# Mutations in a nanobody designed against a DUF6455 family protein

The nanobody covers a largely helical surface of a DUF6455 family protein from Marinobacterium. Leucines, methionines and aromatic residues make much of this surface hydrophobic, with charged and polar side chains set among them. All structures and changes in binding described here come from computation, not experiment.

Target sequence (possibly one domain of the protein): MMRVNPIEEVQIMSLMQFLENRMEMMSGMLAASGADLSRLPHSSFERQFRSATYRCLNCKSCEECQRWLNEGHQQEKVPGFCPNAELMNSVRD

Starting nanobody (VHH): QVQLVESGGGLVQAGGSLRLSCAASGFTGIVWRMEWYRQAPGKEREGVASIIVYGHGTRYADSVKGRFTISRDNAKNTVYLQMNSLKPEDTAVYYCNVKEFHIFSPSSNYWGQGTQVTVSA

Residues are numbered sequentially along each chain, not by an antibody scheme. Initially, the binder's CDR1 places I30 against target L19 and M23, and W32 against target F45, E46 and F49. CDR2 spans target residues from M23 to F45, while CDR3 sets F101 against target R50, T53 and Y54. Each trial mutates the parent sequence, meaning the best design so far, and is compared with it.

## Trial 1: I30V/G55A/S105L

I30V/G55A/S105L is predicted to be neutral. In CDR1, the smaller V30 still meets target L19 and M23. In CDR2, A55 gives up glycine's backbone hydrogen bond to target S27 and touches target L37 and F49 instead, while L105 in CDR3 finds no lasting partner. Small gains and losses may cancel. The parent sequence is kept.

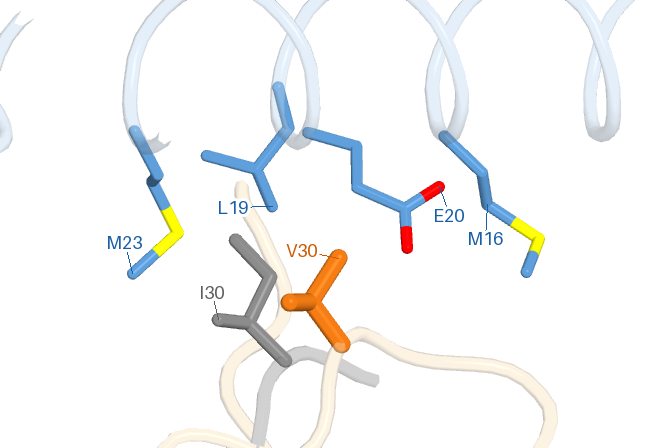
I30V beside target M16, L19, E20 and M23, with the old side chain in gray, the new one in orange and target residues in blue. These views use one predicted model apiece and draw its polar contacts as dashes; the text goes by what most predictions agree on, which may be fewer bonds.

## Trial 2: T28P/F101Y

T28P/F101Y gives a predicted loss and is discarded. In the parent, CDR1 residue T28 only grazes target M16, whereas F101 lies against target R50, T53 and Y54. The variant cannot be placed reliably on the target, so its contacts are unknown. Proline may constrain the loop, or the added hydroxyl may fit poorly.

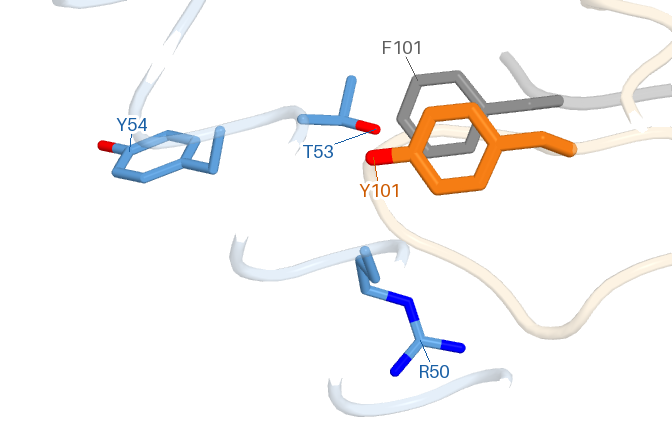
F101Y with target R50, T53 and Y54.

## Trial 3: I52F/S107D

I52F/S107D is predicted to be beneficial. The CDR2 phenylalanine keeps isoleucine's contact with target F45 and touches target S38 in place of L37. In CDR3, D107 turns serine's hydrogen bond with target R50 into a salt bridge, and binder K99 forms another with target E46. Aromatic packing and charge pairing could both contribute. Both mutations enter the parent sequence.

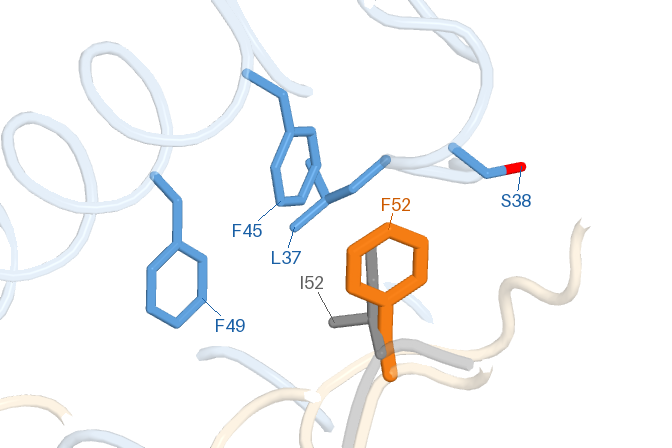
I52F with target L37, S38, F45 and F49.

## Trial 4: F101T/S105A

A loss is predicted for F101T/S105A, which is not kept. The short T101 holds none of phenylalanine's contacts with target L19, R50, T53 and Y54, and A105 lacks serine's backbone hydrogen bond to target R50. The salt bridge from binder K99 to target E46 also disappears. Removing the large ring probably leaves this patch poorly covered.

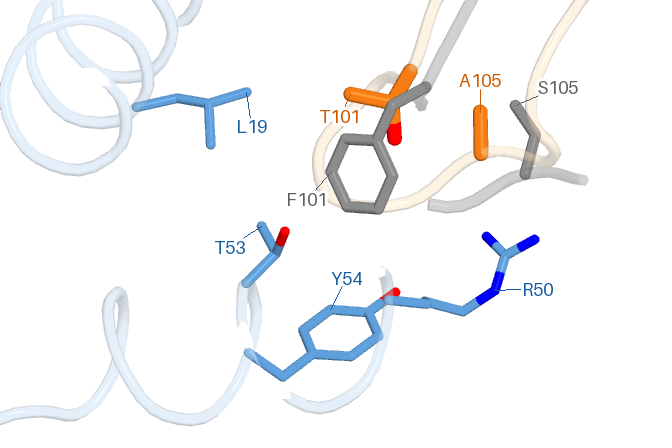
F101T and S105A with target L19, R50, T53 and Y54.

## Trial 5: F52L/G55Q/F101R

F52L/G55Q/F101R is predicted to be deleterious. Binder L52 retains target F45 but not S38, and Q55 exchanges glycine's backbone hydrogen bond for packing against target S27, L30 and F49. Binder R101 hydrogen-bonds to target T53, but leaves L19 and Y54 and brings a positive charge near target R50. Repulsion there may outweigh the new contacts. The parent sequence stands.

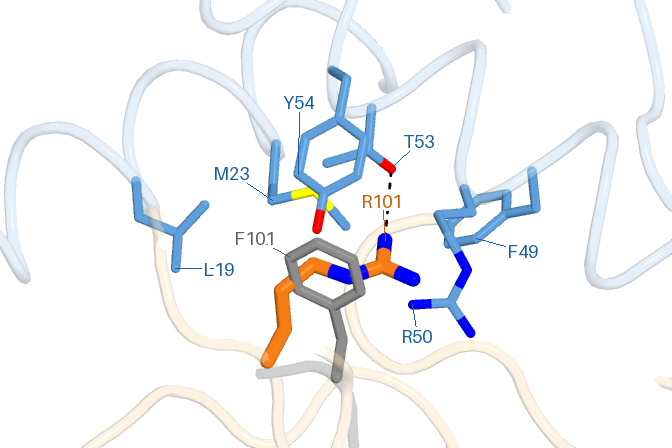
F101R with target L19, M23, F49, R50, T53 and Y54.

## Trial 6: Y54M/H102W

Y54M/H102W produces a large predicted loss and is rejected. In the parent, binder Y54 in CDR2 rests against target M23 and S27, and H102 in CDR3 makes a backbone hydrogen bond to target R50. No trustworthy binding mode emerges for the variant. A bulky tryptophan might disturb CDR3, but its effect cannot be separated from that of the methionine.

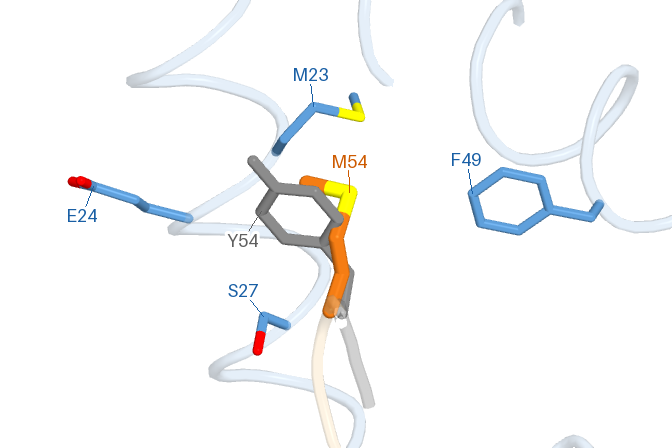
Binder Y54M with target M23, E24, S27 and F49.

## Trial 7: G29D/K99A

G29D/K99A brings a predicted gain, which the contacts do not readily explain. D29 in CDR1 merely brushes target M16, as glycine did. A99 in CDR3 loses lysine's salt bridge to target E46, although binder R33 takes over that pairing. Binder D107 now lies near the like-charged E46, and CDR3 sheds some packing. The lysine bridge thus appears replaceable, and both mutations are carried forward.

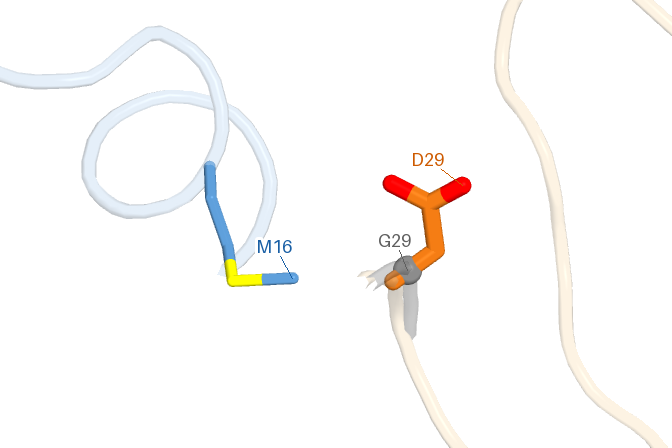
G29D with target M16.

## Trial 8: Y54Q/F104Y/S105G

Y54Q/F104Y/S105G is predicted to be deleterious and is set aside. Binder Q54 keeps target M23 and S27 but loses E24, Y104 remains marginal to target L15, and G105 lacks the backbone hydrogen bond to target R50. The nanobody also shifts, moving its W32 from target F45 and E46 toward R50 and T53. Polar glutamine or a more flexible CDR3 may loosen the original fit.

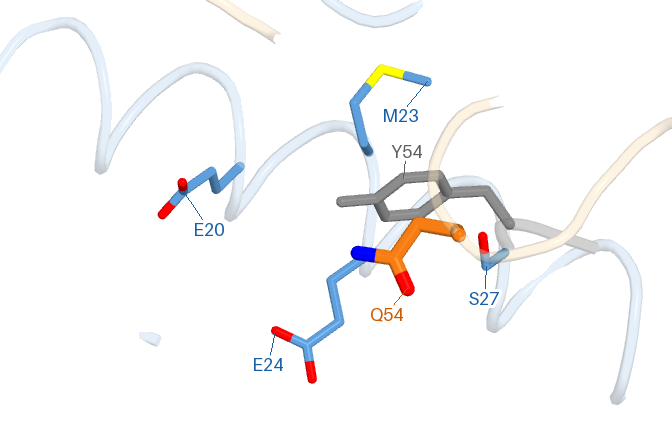
Binder Y54Q with target E20, M23, E24 and S27.

## Trial 9: F52I/F101R/H102N

For F52I/F101R/H102N, the predicted loss is large, and the parent sequence is retained. The mutations remove the ring lying against target L37, S38 and F45, the ring against target L19, R50 and T53, and the histidine whose backbone bond engages R50. The variant's placement is too uncertain to assign contacts. Lost packing and an arginine near target R50 are plausible causes.

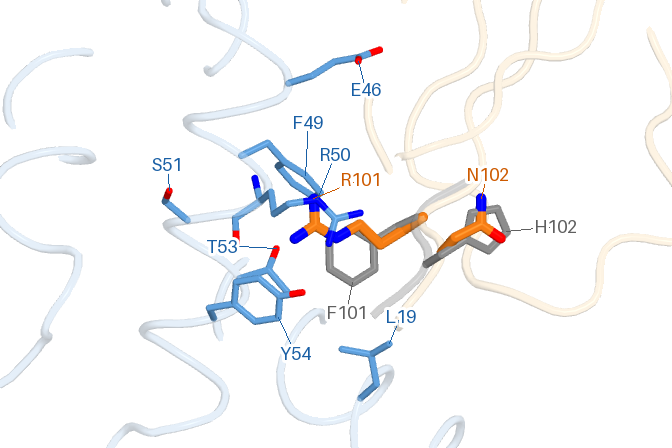
F101R and H102N, with the variant laid onto the parent's pose, beside target L19, E46, F49, R50, S51, T53 and Y54.

## Trial 10: F101H/P106L

F101H/P106L is predicted to be strongly deleterious. Binder H101 touches target R50, T53 and Y54 and hydrogen-bonds to R50, but no longer reaches L19. Binder P106 had only skimmed target R50, and leucine makes no stable contact. A polar ring may suit this site less well, or proline may help shape CDR3. Neither mutation is kept.

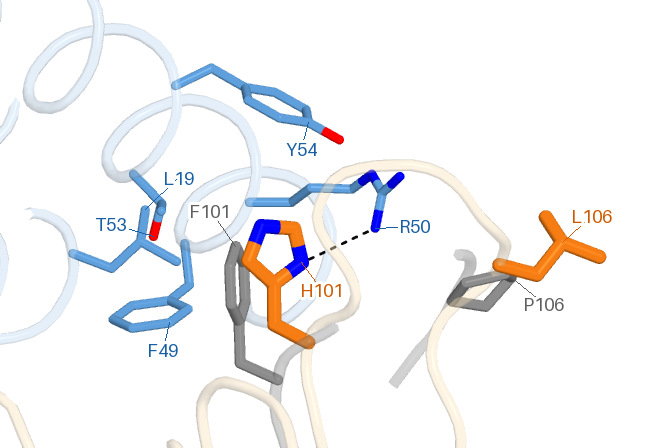
F101H and P106L with target L19, F49, R50, T53 and Y54.

## Trial 11: F101E/H102R

A large predicted loss follows F101E/H102R, leaving the parent sequence unchanged. These CDR3 positions had supplied packing against target L19, R50 and T53 and a backbone hydrogen bond to R50. The variant has no dependable modelled orientation. Glutamate could in principle pair with target R50, but it is a poor substitute for a hydrophobic ring, and the new arginine could repel R50.

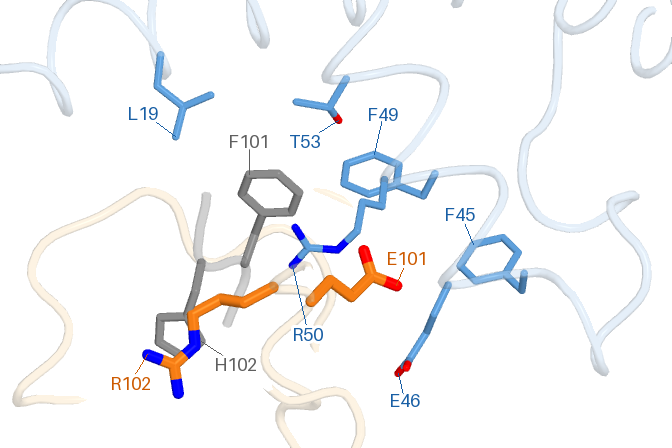
F101E and H102R, with the variant laid onto the parent's pose, beside target L19, F45, E46, F49, R50 and T53.

## Trial 12: F101Q/H102F/D107S

F101Q/H102F/D107S is also predicted to be strongly deleterious and is dropped. Binder F102 preserves the backbone hydrogen bond to target R50, but Q101 and S107 scarcely reach that residue, so the ring's packing and the salt bridge are gone. Backbone bonds from binder G55, I103 and S105 disappear too, suggesting a loosening that extends beyond the mutated sites.

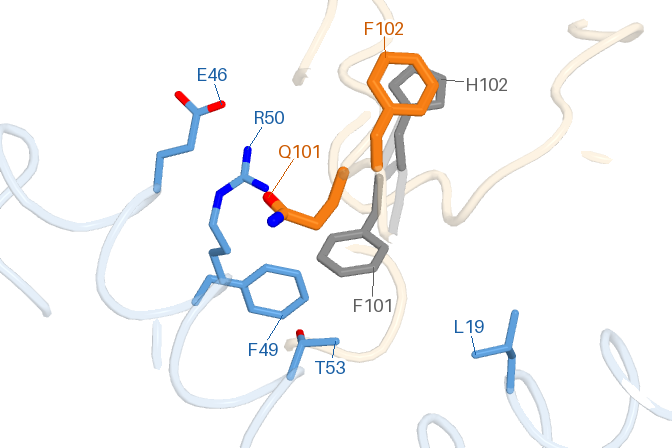
H102F and F101Q with target L19, E46, F49, R50 and T53.

## Trial 13: I30F/F52H/G55V

I30F/F52H/G55V results in a large predicted loss. Despite its size, binder F30 keeps only target L19 and M23, losing M16 and E20. Binder H52 holds target F45 but not L37 or S38, and V55 trades the backbone bond to target S27 for contact with L30, L37 and F49. That added hydrophobic contact apparently does not compensate. The parent sequence stays.

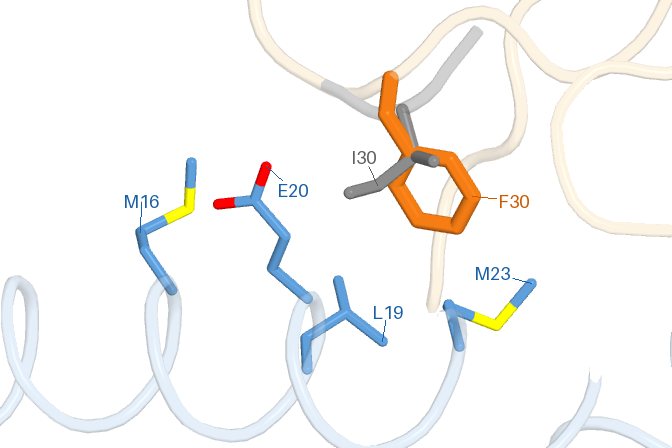
I30F with target M16, L19, E20 and M23.

## Trial 14: Y54I/I103L/S105W

Y54I/I103L/S105W yields a large predicted gain. Binder I54 keeps target M23 and S27 and exchanges E24 for F49, a more natural partner for an aliphatic side chain. Binder L103 loses target L57 but retains L15 and the backbone bond to target Y54, while W105 preserves the backbone bond to target R50. Elsewhere, binder E35 gains a hydrogen bond to target H42, and binder R33 moves from target E46 to F45. Better hydrophobic fit may contribute, though no mutation is tested alone. All three join the parent sequence.

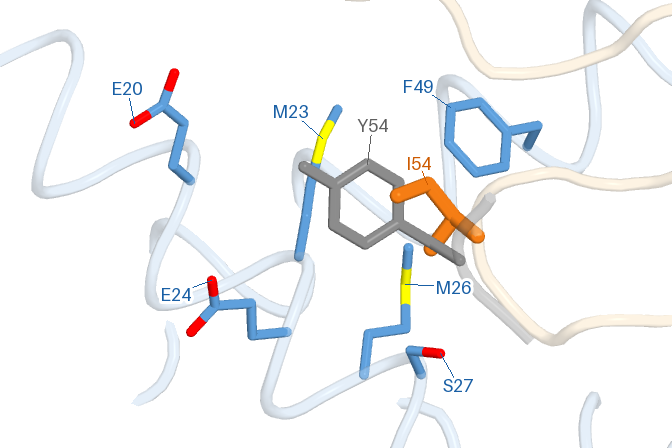
Binder Y54I with target E20, M23, E24, M26, S27 and F49.

## Trial 15: S50Y/F101Y/F104Y

S50Y/F101Y/F104Y is predicted to be strongly deleterious and is not adopted. In CDR2, Y50 makes firmer contact with target F45 than serine did. However, binder Y101 loses target M23, Y104 slips away from target L15, and binder R59 loses its hydrogen bond to the target L40 backbone. The added hydroxyls may be unwelcome beside hydrophobic residues, or Y50 may crowd its neighbors.

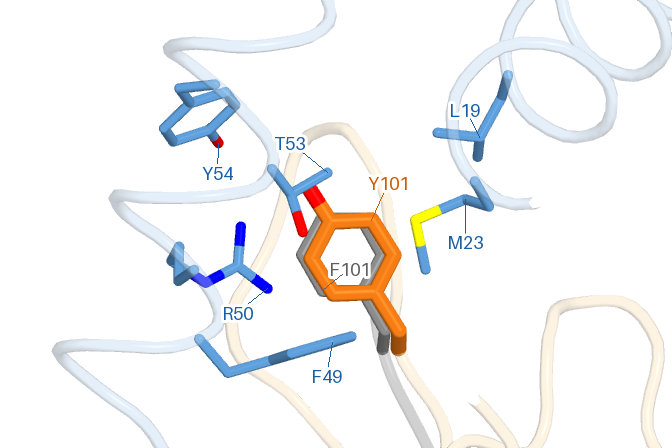
F101Y with target L19, M23, F49, R50, T53 and Y54.

## Trial 16: F52L/I54V/H102D

The prediction for F52L/I54V/H102D is a large loss, so the parent sequence remains. Binder L52 keeps target F45 but loses L37 and S38, and the hydrogen bond from binder E35 to target H42 disappears. Binder V54 and D102 retain their predecessors' partners. Reduced packing at position 52 is the most visible cause, although the contact changes are modest for so large an effect.

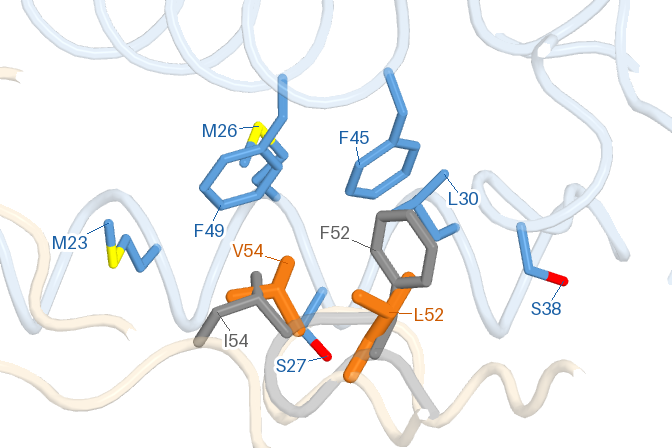
I54V and F52L with target M23, M26, S27, L30, S38, F45 and F49.

## Trial 17: F52V/D107R

F52V/D107R carries a large predicted loss and is discarded. In the parent, F52 covers target L37, S38 and F45, while D107 forms a salt bridge with target R50 and a backbone bond with target E46. The variant cannot be positioned with confidence. Valine probably covers too little surface, and arginine, though complementary to E46, could repel R50.

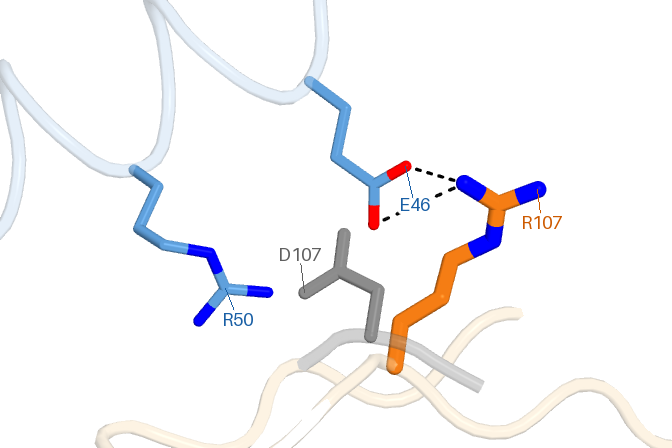
D107R with target E46 and R50.

## Final design

The best design is that of trial 14, carrying G29D/I52F/Y54I/K99A/I103L/S105W/S107D. It shows a large predicted gain over the starting nanobody, and its interface is modelled with confidence.

Final sequence: QVQLVESGGGLVQAGGSLRLSCAASGFTDIVWRMEWYRQAPGKEREGVASIFVIGHGTRYADSVKGRFTISRDNAKNTVYLQMNSLKPEDTAVYYCNVAEFHLFWPDSNYWGQGTQVTVSA

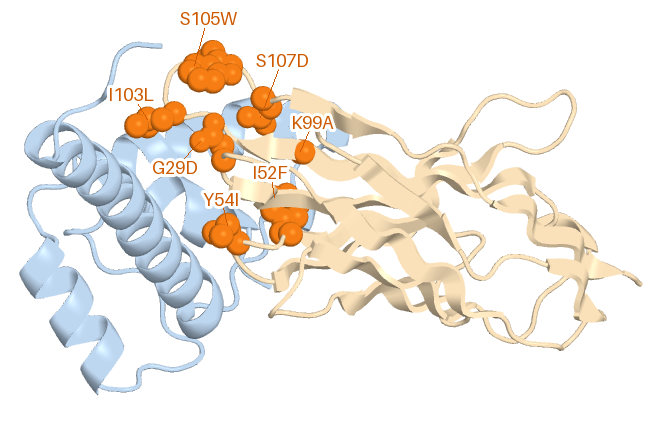
The whole final complex, with the target in pale blue, the binder in pale orange and side chains that differ from the start as orange spheres.

## What the predictions favor against this target

The predictions favor hydrophobic coverage of the target's helices. Binder F101 lies against target L19, M23, F49, R50 and T53, and binder F52 against target L37, S38 and F45. Binder I54 meets target M23, S27 and F49. Binder I30 and W32 extend this coverage, the latter never mutated, and L103 and F104 reach target L15.

Polar contacts center on target R50, which pairs with an acidic side chain at binder position 107 and makes backbone hydrogen bonds with binder H102 and W105. Binder G55 bonds to target S27, and binder E35 and framework Y37 to target H42. A salt bridge to target E46 appears dispensable.

Because mutations always come in groups, these preferences are inferences. Every variant replacing F101, F52, H102 or D107 has a predicted loss. The predictions therefore advise against smaller or more polar residues at binder positions 52 and 101, even tyrosine at 101, against exchanging H102, and against placing positive charge beside target R50.